# A minibinder against rice leucoanthocyanidin dioxygenase 1

We start with this 87-residue minibinder: SEVEEKMKDEKEDKFFFEFEDFRKILEEFDKSENRNYVVLRRASLSPSLRKKEPKLKEISEKLIEKYIKEKDTKDKFVTITIRIRKK

Its target is the Fe2OG dioxygenase domain of leucoanthocyanidin dioxygenase 1 from Oryza sativa subsp. indica: LLLQLKINYYPRCPRPDLAVGVEAHTDVSALSFILHNGVPGLQVHHAGSWVTARPEPGTIVVHVGDALEILTNGRYTSVLHRGLVSRDAVRLSWVVFCEP

Predicted complex (target, then binder):
Amino acid sequence: LLLQLKINYYPRCPRPDLAVGVEAHTDVSALSFILHNGVPGLQVHHAGSWVTARPEPGTIVVHVGDALEILTNGRYTSVLHRGLVSRDAVRLSWVVFCEP
Amino acid sequence: SEVEEKMKDEKEDKFFFEFEDFRKILEEFDKSENRNYVVLRRASLSPSLRKKEPKLKEISEKLIEKYIKEKDTKDKFVTITIRIRKK
């Protein structure tokens, strides 16, 4: 079992609507665990729209990845998500990728 | 202890799930209508994850701050990837 940690630093951006954070994608992992520094910016595509996974204290977001979708024949579906920048704060995200 | 420590952290793979955590997470997905993501309280995860998270964040923030100063990249998006192997 291989784990990978990715740490994303998003600087403050005066025009967040014009900046590139992390473009929409799915993870190839089985599961992805996303920790936050309390600054919003993680969005998931759910039911045809982008939803912010609000960074409530003490919470972690868990994503289904491509490998789990394949292994379960679609019982769990890989989630399209993106990372936005913030005007007012540095955003940090820690993503732990759990491979099959 | 800077770059080499990051490489050694890849070898010190104490940041892992136990099987019970994985099963509990799948149960949370089964309760969800969408079965593609969930938001969990940290208390629903394994004790080892809960203990390691604050330390991981502290070390990561120090690494990022050091990297930003050395490369003068405070206004740029930065990604640092660390591979963690499990035996």
């Amino acid at each position: 079992l291989l784990l990978q940690l990715k740490i994303n630093y998003y600087p403050r951006c005066p025009r967040p609507d014009l900046a590139v954070g992390v473009e929409a994608h799915t993870d190839v992992s089985a599961l992805s665990f996303i920790l936050h520094n309390g600054v919003p910016g993680l969005q998931v595509h759910h039911a045809g729209s982008w939803v912010t996974a609000r960074p409530e204290p003490g919470t972690i977001v868990v994503h289904v990845g491509d490998a789990l979708e394949i292994l379960t024949n679609g019982r769990y579906t890989s989630v399209l998500h993106r990372g936005l920048v913030s005007r007012d704060a540095v955003r940090l995200s820690w993503v732990v990728f759990c491979e099959p | 202890s800077e770059v080499e420590e990051k490489m050694k952290d890849e070898k010190e793979d104490k940041f892992f799930f136990e099987f019970e955590d994985f099963r509990k997470i799948l149960e949370e997905f089964d309760k969800s209508e969408n079965r593609n993501y969930v938001v969990l309280r940290r208390a629903s995860l394994s004790p080892s994850l809960r203990k390691k998270e604050p330390k991981l964040k502290e070390i990561s923030e120090k690494l990022i701050e050091k990297y930003i100063k050395e490369k003068d990249t405070k206004d740029k998006f930065v990604t640092i990837t660390i591979r963690i192997r499990k035996k």

Every structure and binding outcome here is a computed prediction, and none comes from an assay.

The binder pairs its strands with the target's. Its first strand runs along target Ile60 to Val64, and its second along target Leu3 to Tyr9. Its second helix rests on target Leu31, Phe33 and Tyr76, while its third covers target Ile7, Tyr9 and Trp94. We compare each mutant with its parent, the best design so far.

## The loops and the third helix

We begin with D75G, and predicted affinity is essentially unchanged. Binder Asp75 sits in a loop and only grazes target Pro11, as does the glycine, so there seems little to lose. We keep the parent.

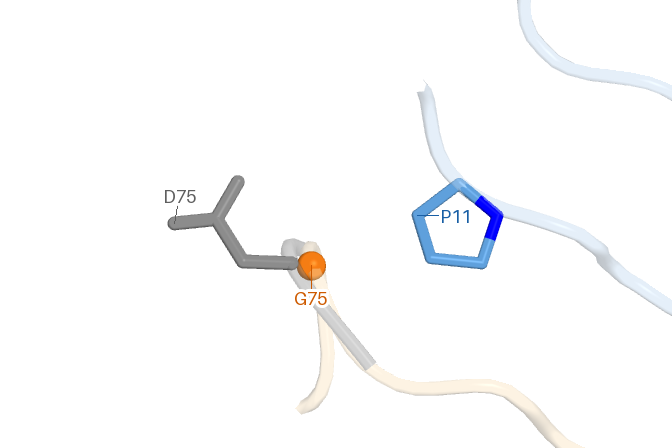
D75G beside target Pro11, with the old side chain in gray, the new in orange and the target in blue. Throughout, dashed lines are the polar contacts of just the one model drawn; the description keeps to bonds found in a majority of the models.

With F17I, predicted binding stays about the same. In a binder loop, Phe17 lies against target Phe33 and Cys98, whereas isoleucine just brushes target Leu3 and Val96. Another sizeable hydrophobic residue apparently serves despite the lost contacts. The parent stays.

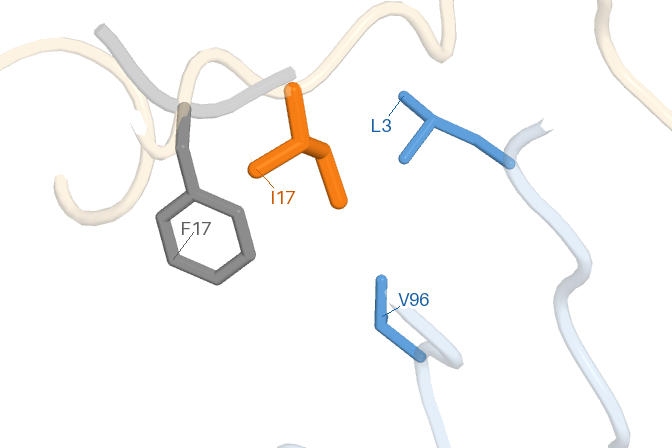
F17I with target Leu3 and Val96, the old binder overlaid on the new pose.

Next comes E53L, and predicted affinity rises sharply. Glu53, on the binder's third helix, contacts target Leu35; leucine instead settles against target Phe33 and Val96. Burying a carboxylate among nonpolar groups is costly, so leucine probably suits this patch better. Binder Phe16 and Phe17 also gain contacts. This mutant becomes the parent.

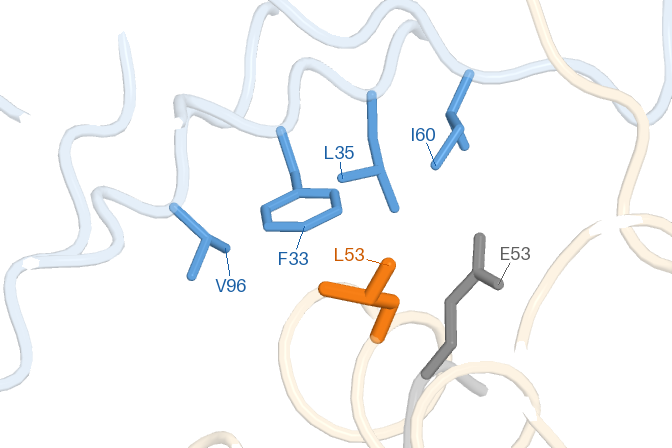
E53L with target Phe33, Leu35, Ile60 and Val96, the old binder overlaid on the new pose.

On the same helix, L49Y makes predicted binding weaker. Both leucine and tyrosine touch target Phe33, but binder Phe17 loses its contact with that ring. The larger, more polar tyrosine may disturb the shared packing, and we keep leucine.

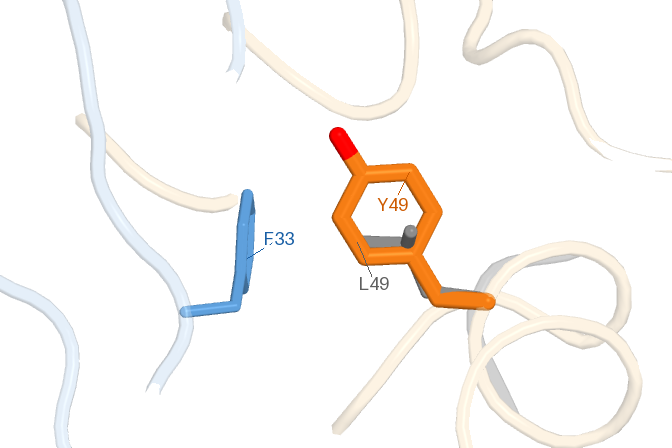
L49Y beside target Phe33.

## The first strand and its approach

For L40V+K57A, predicted binding is stronger. On the binder's first strand, Val40 keeps the backbone hydrogen bond to target Ile60 but gives up leucine's contact with target Val62, which binder Ile25 now reaches. On the third helix, Ala57 only skims target Leu35 and Trp94, where lysine packed. Removing a charge from nonpolar surroundings may help, but we cannot credit either substitution alone. Both join E53L in the new parent.

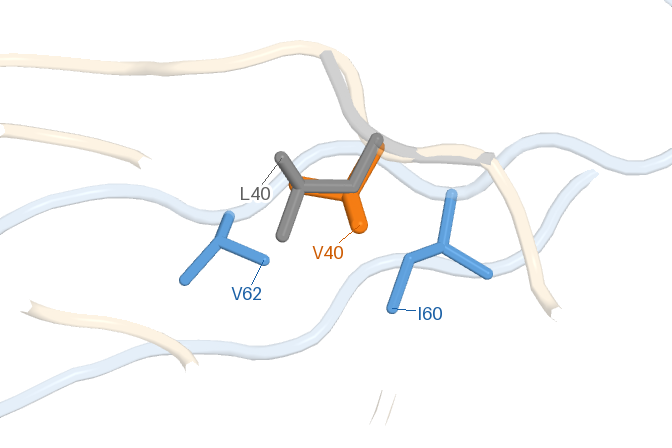
L40V with target Ile60 and Val62.

When we try R35K, predicted affinity falls. Arg35, in the loop before the binder's first strand, leans on target Arg75 and Tyr76 despite the nearby like charge. Lysine retains only the backbone hydrogen bond to target Thr77, which suggests that arginine's flat guanidinium group supplies useful packing. Arginine stays.

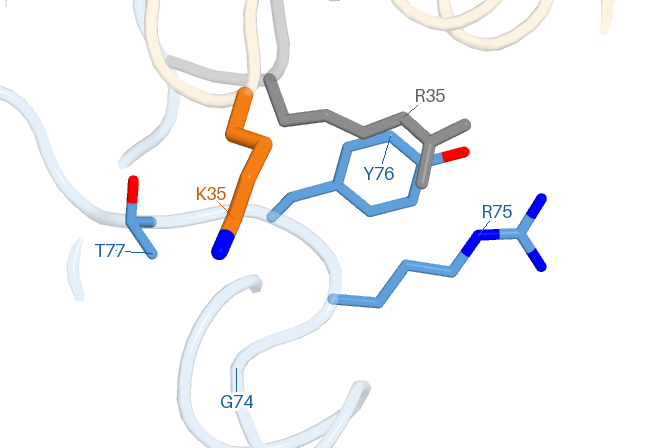
R35K with target Arg75, Tyr76 and Thr77.

D30E leaves predicted affinity about level. From the binder's second helix, either acid hydrogen-bonds to target Tyr76, so the extra methylene appears to matter little. The parent is unchanged.

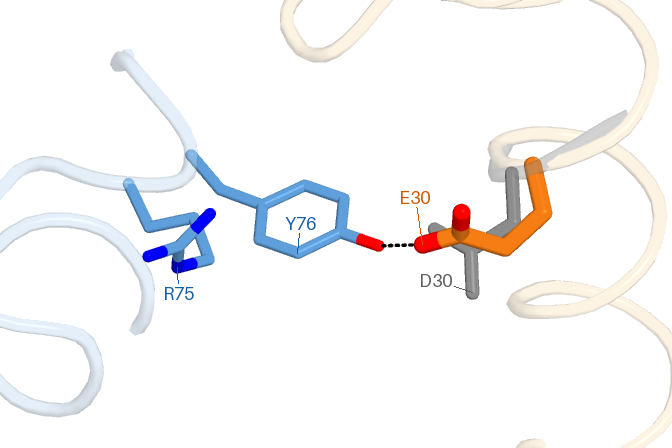
D30E with target Arg75 and Tyr76.

Now take Y37V: predicted binding is much weaker. Tyr37, on the binder's first strand, spreads across target Val44, His46 and His63. Valine trades target His46 for Val79, and neighbouring hydrogen bonds disappear, from binder Arg35 to target Thr77 and from binder Asn36 to target His46. The ring may both cover this surface and steady the preceding loop, and we retain it.

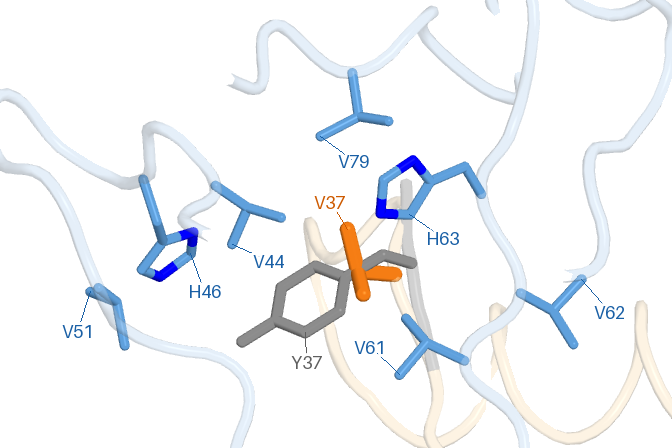
Y37V with target Val44, His46, His63 and Val79.

## Both strands and the hydrophobic face

With V38M+T79D, predicted affinity drops. Binder Met38 keeps its backbone pairing with target Val62 but loses valine's packing there. On the binder's second strand, Asp79 forms a salt bridge with target Lys6 but lacks threonine's hydrogen bond to target Asn8. Either loss could be responsible, and neither substitution goes forward.

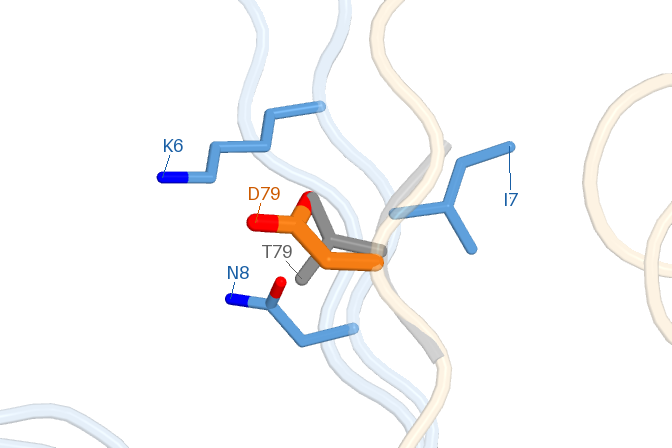
T79D with target Lys6, Ile7 and Asn8.

The mutant R35N+L53Y has far weaker predicted binding. Binder Asn35 adds hydrogen bonds to target Thr77 and the Arg75 backbone, but loses the packing against target Arg75 and Tyr76. Binder Tyr53 presses against target Phe33, Leu35 and Ile60, which leucine only brushes in this parent, while binder Phe17, Leu45 and Leu49 lose contacts. Crowding is plausible, though we cannot separate it from the loop change. The parent stands.

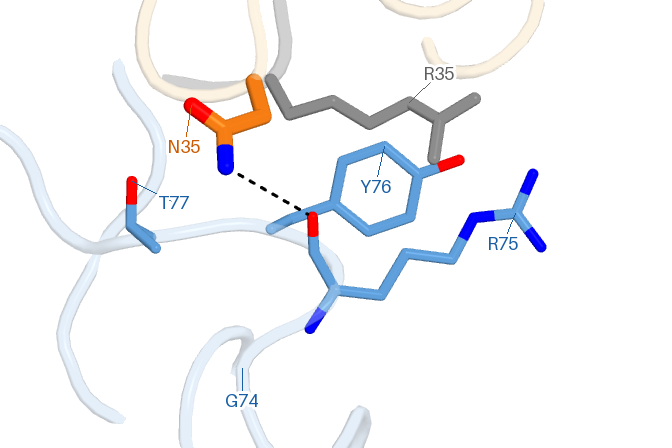
R35N with target Arg75, Tyr76 and Thr77.

Turning to F17A, we see predicted affinity fall steeply. Binder Phe17 nestles against target Phe33, Val96 and Cys98, while alanine makes no lasting contact. Since isoleucine is tolerated in the starting design, the need is probably for hydrophobic bulk rather than a ring as such. We keep phenylalanine.

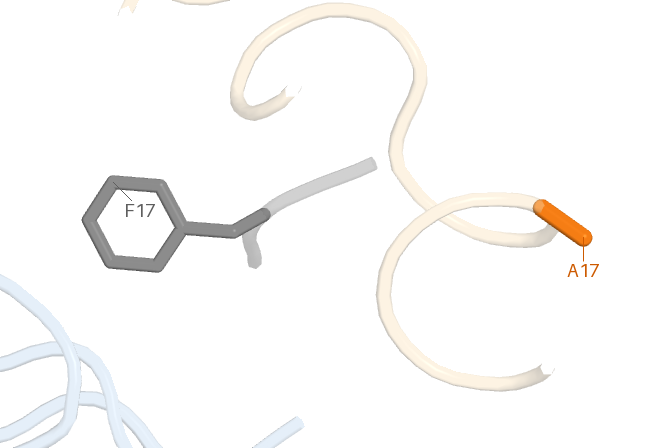
F17A with the old binder overlaid on the new pose and no target residue near enough to draw.

## The second strand and the flanking loops

K74L+I80A gives much weaker predicted binding. Binder loop position 74 hydrogen-bonds to target Tyr9 through its backbone with either side chain. On the binder's second strand, Ala80 stays paired with target Ile7 but loses isoleucine's packing against it. That loss is a plausible cause, although neither substitution is tested alone. We take neither.

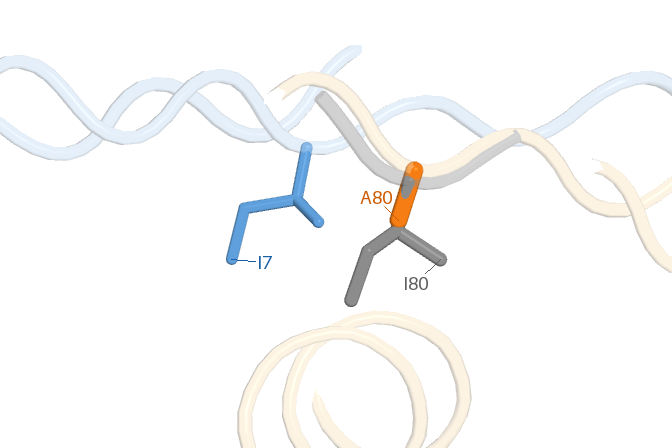
I80A beside target Ile7.

With F77V+R85W, predicted affinity holds roughly steady. Both positions lie in binder loops. Val77 keeps phenylalanine's contacts with target Asn8, Tyr10 and Val22, exchanging target Tyr9 for Gly21. Binder Trp85 rests on target Leu1, which arginine hardly reaches. The substitutions may each be neutral or may offset each other, and the parent remains.

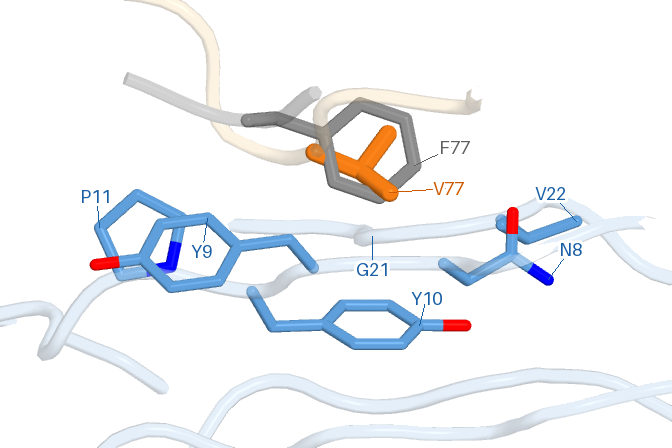
F77V with target Asn8, Tyr9, Tyr10, Gly21 and Val22.

For T79A, predicted binding is weaker. Binder Thr79 lies against target Lys6 and hydrogen-bonds to target Asn8, whereas alanine scarcely reaches either. The earlier aspartate mutant also lacks that bond, consistent with a useful role for the hydroxyl. Threonine stays.

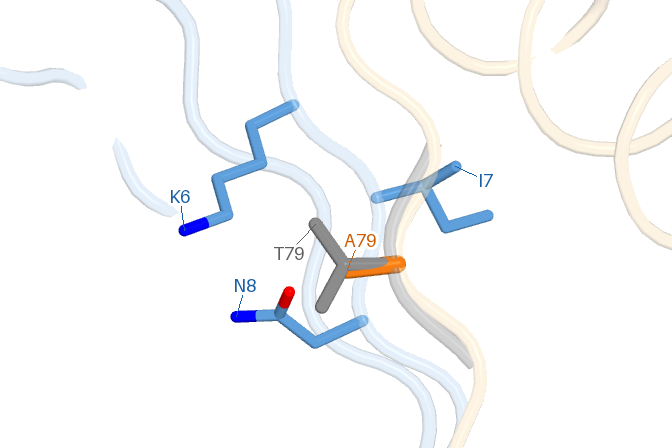
T79A with target Lys6, Ile7 and Asn8.

Consider L45I, where predicted affinity falls. Leu45, in the loop after the binder's first strand, sits against target Ile60, but isoleucine makes only glancing contact. Branching nearer the backbone may fit less well, even at equal size. We keep leucine.

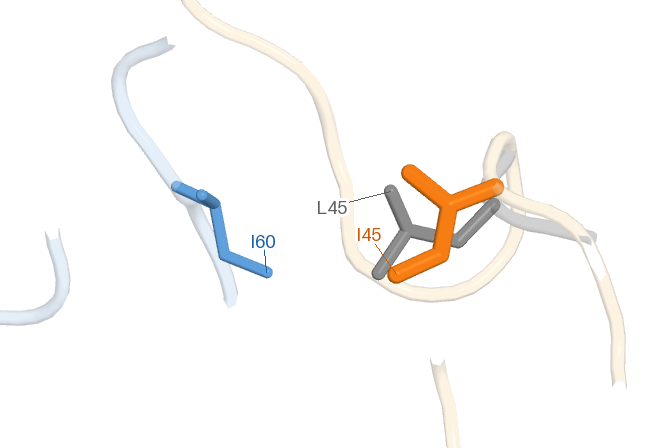
L45I beside target Ile60.

R83D makes predicted binding far weaker. On the binder's second strand, Arg83 lies along target Leu1 and Gln4 and hydrogen-bonds to the glutamine. Aspartate only grazes target Leu3 and Gln4. It is probably too short, and the reversed charge may also matter. Arginine is retained.

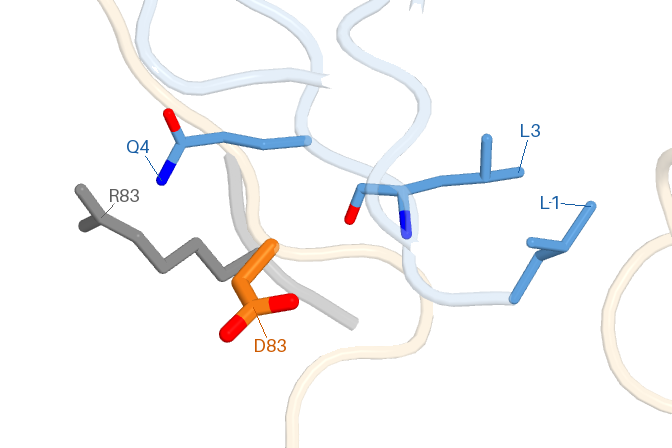
R83D with target Leu1, Leu3 and Gln4.

With R83K+I84F, predicted affinity falls. Binder Lys83 still touches target Gln4 but loses the hydrogen bond and the contact with target Leu1. Binder Phe84 keeps isoleucine's backbone pairing and packing with target Leu3, but loses both with target Leu2. Either substitution could loosen this end of the strand, and the parent stays.

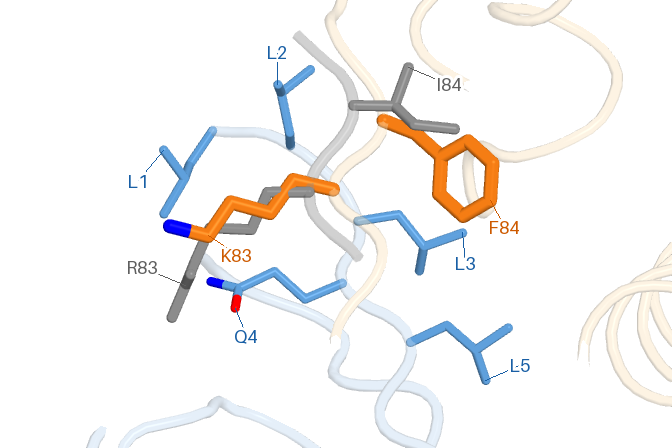
R83K+I84F with target Leu1, Leu2, Leu3 and Gln4.

## The whole interface

The best design carries L40V+E53L+K57A, and its predicted binding is much stronger than the starting design's, with a confidently modelled interface.

Here is its sequence: SEVEEKMKDEKEDKFFFEFEDFRKILEEFDKSENRNYVVVRRASLSPSLRKKLPKLAEISEKLIEKYIKEKDTKDKFVTITIRIRKK

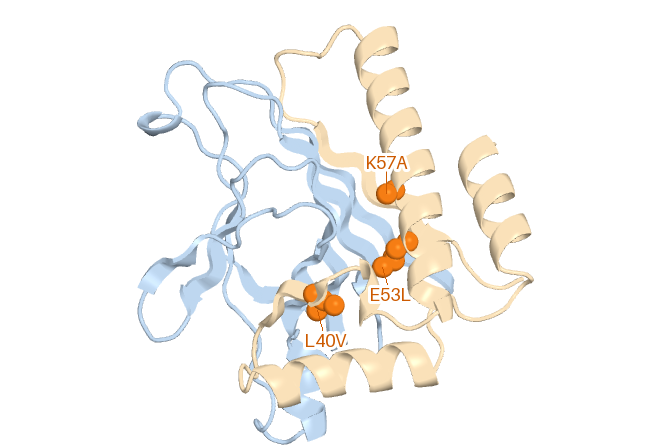
The final complex, with the target in pale blue, the binder in pale orange and the side chains of L40V+E53L+K57A as orange spheres.

So what does this target want? The predictions favor backbone pairing along both target strands, supported by well-fitting hydrophobic side chains. Near target Phe33 and Val96, they favor leucine over glutamate at binder position 53, leucine at 49 and a bulky nonpolar residue at 17. Binder Val40 and Ala57 are favored as a pair.

Around its first strand, the binder does best in the models with Arg35, aromatic Tyr37 and Leu45. Along its second, the predictions favor Thr79 and Arg83, which hydrogen-bond to target Asn8 and Gln4. Binder Val38, Ile80 and Ile84 also look worth keeping, though that evidence comes from paired substitutions.

The predictions argue against small side chains at binder positions 17 and 37, aspartate at 83, and tyrosine at 49 or possibly 53. They also caution against trusting conservative swaps, since lysine at 35 and isoleucine at 45 both lower predicted affinity.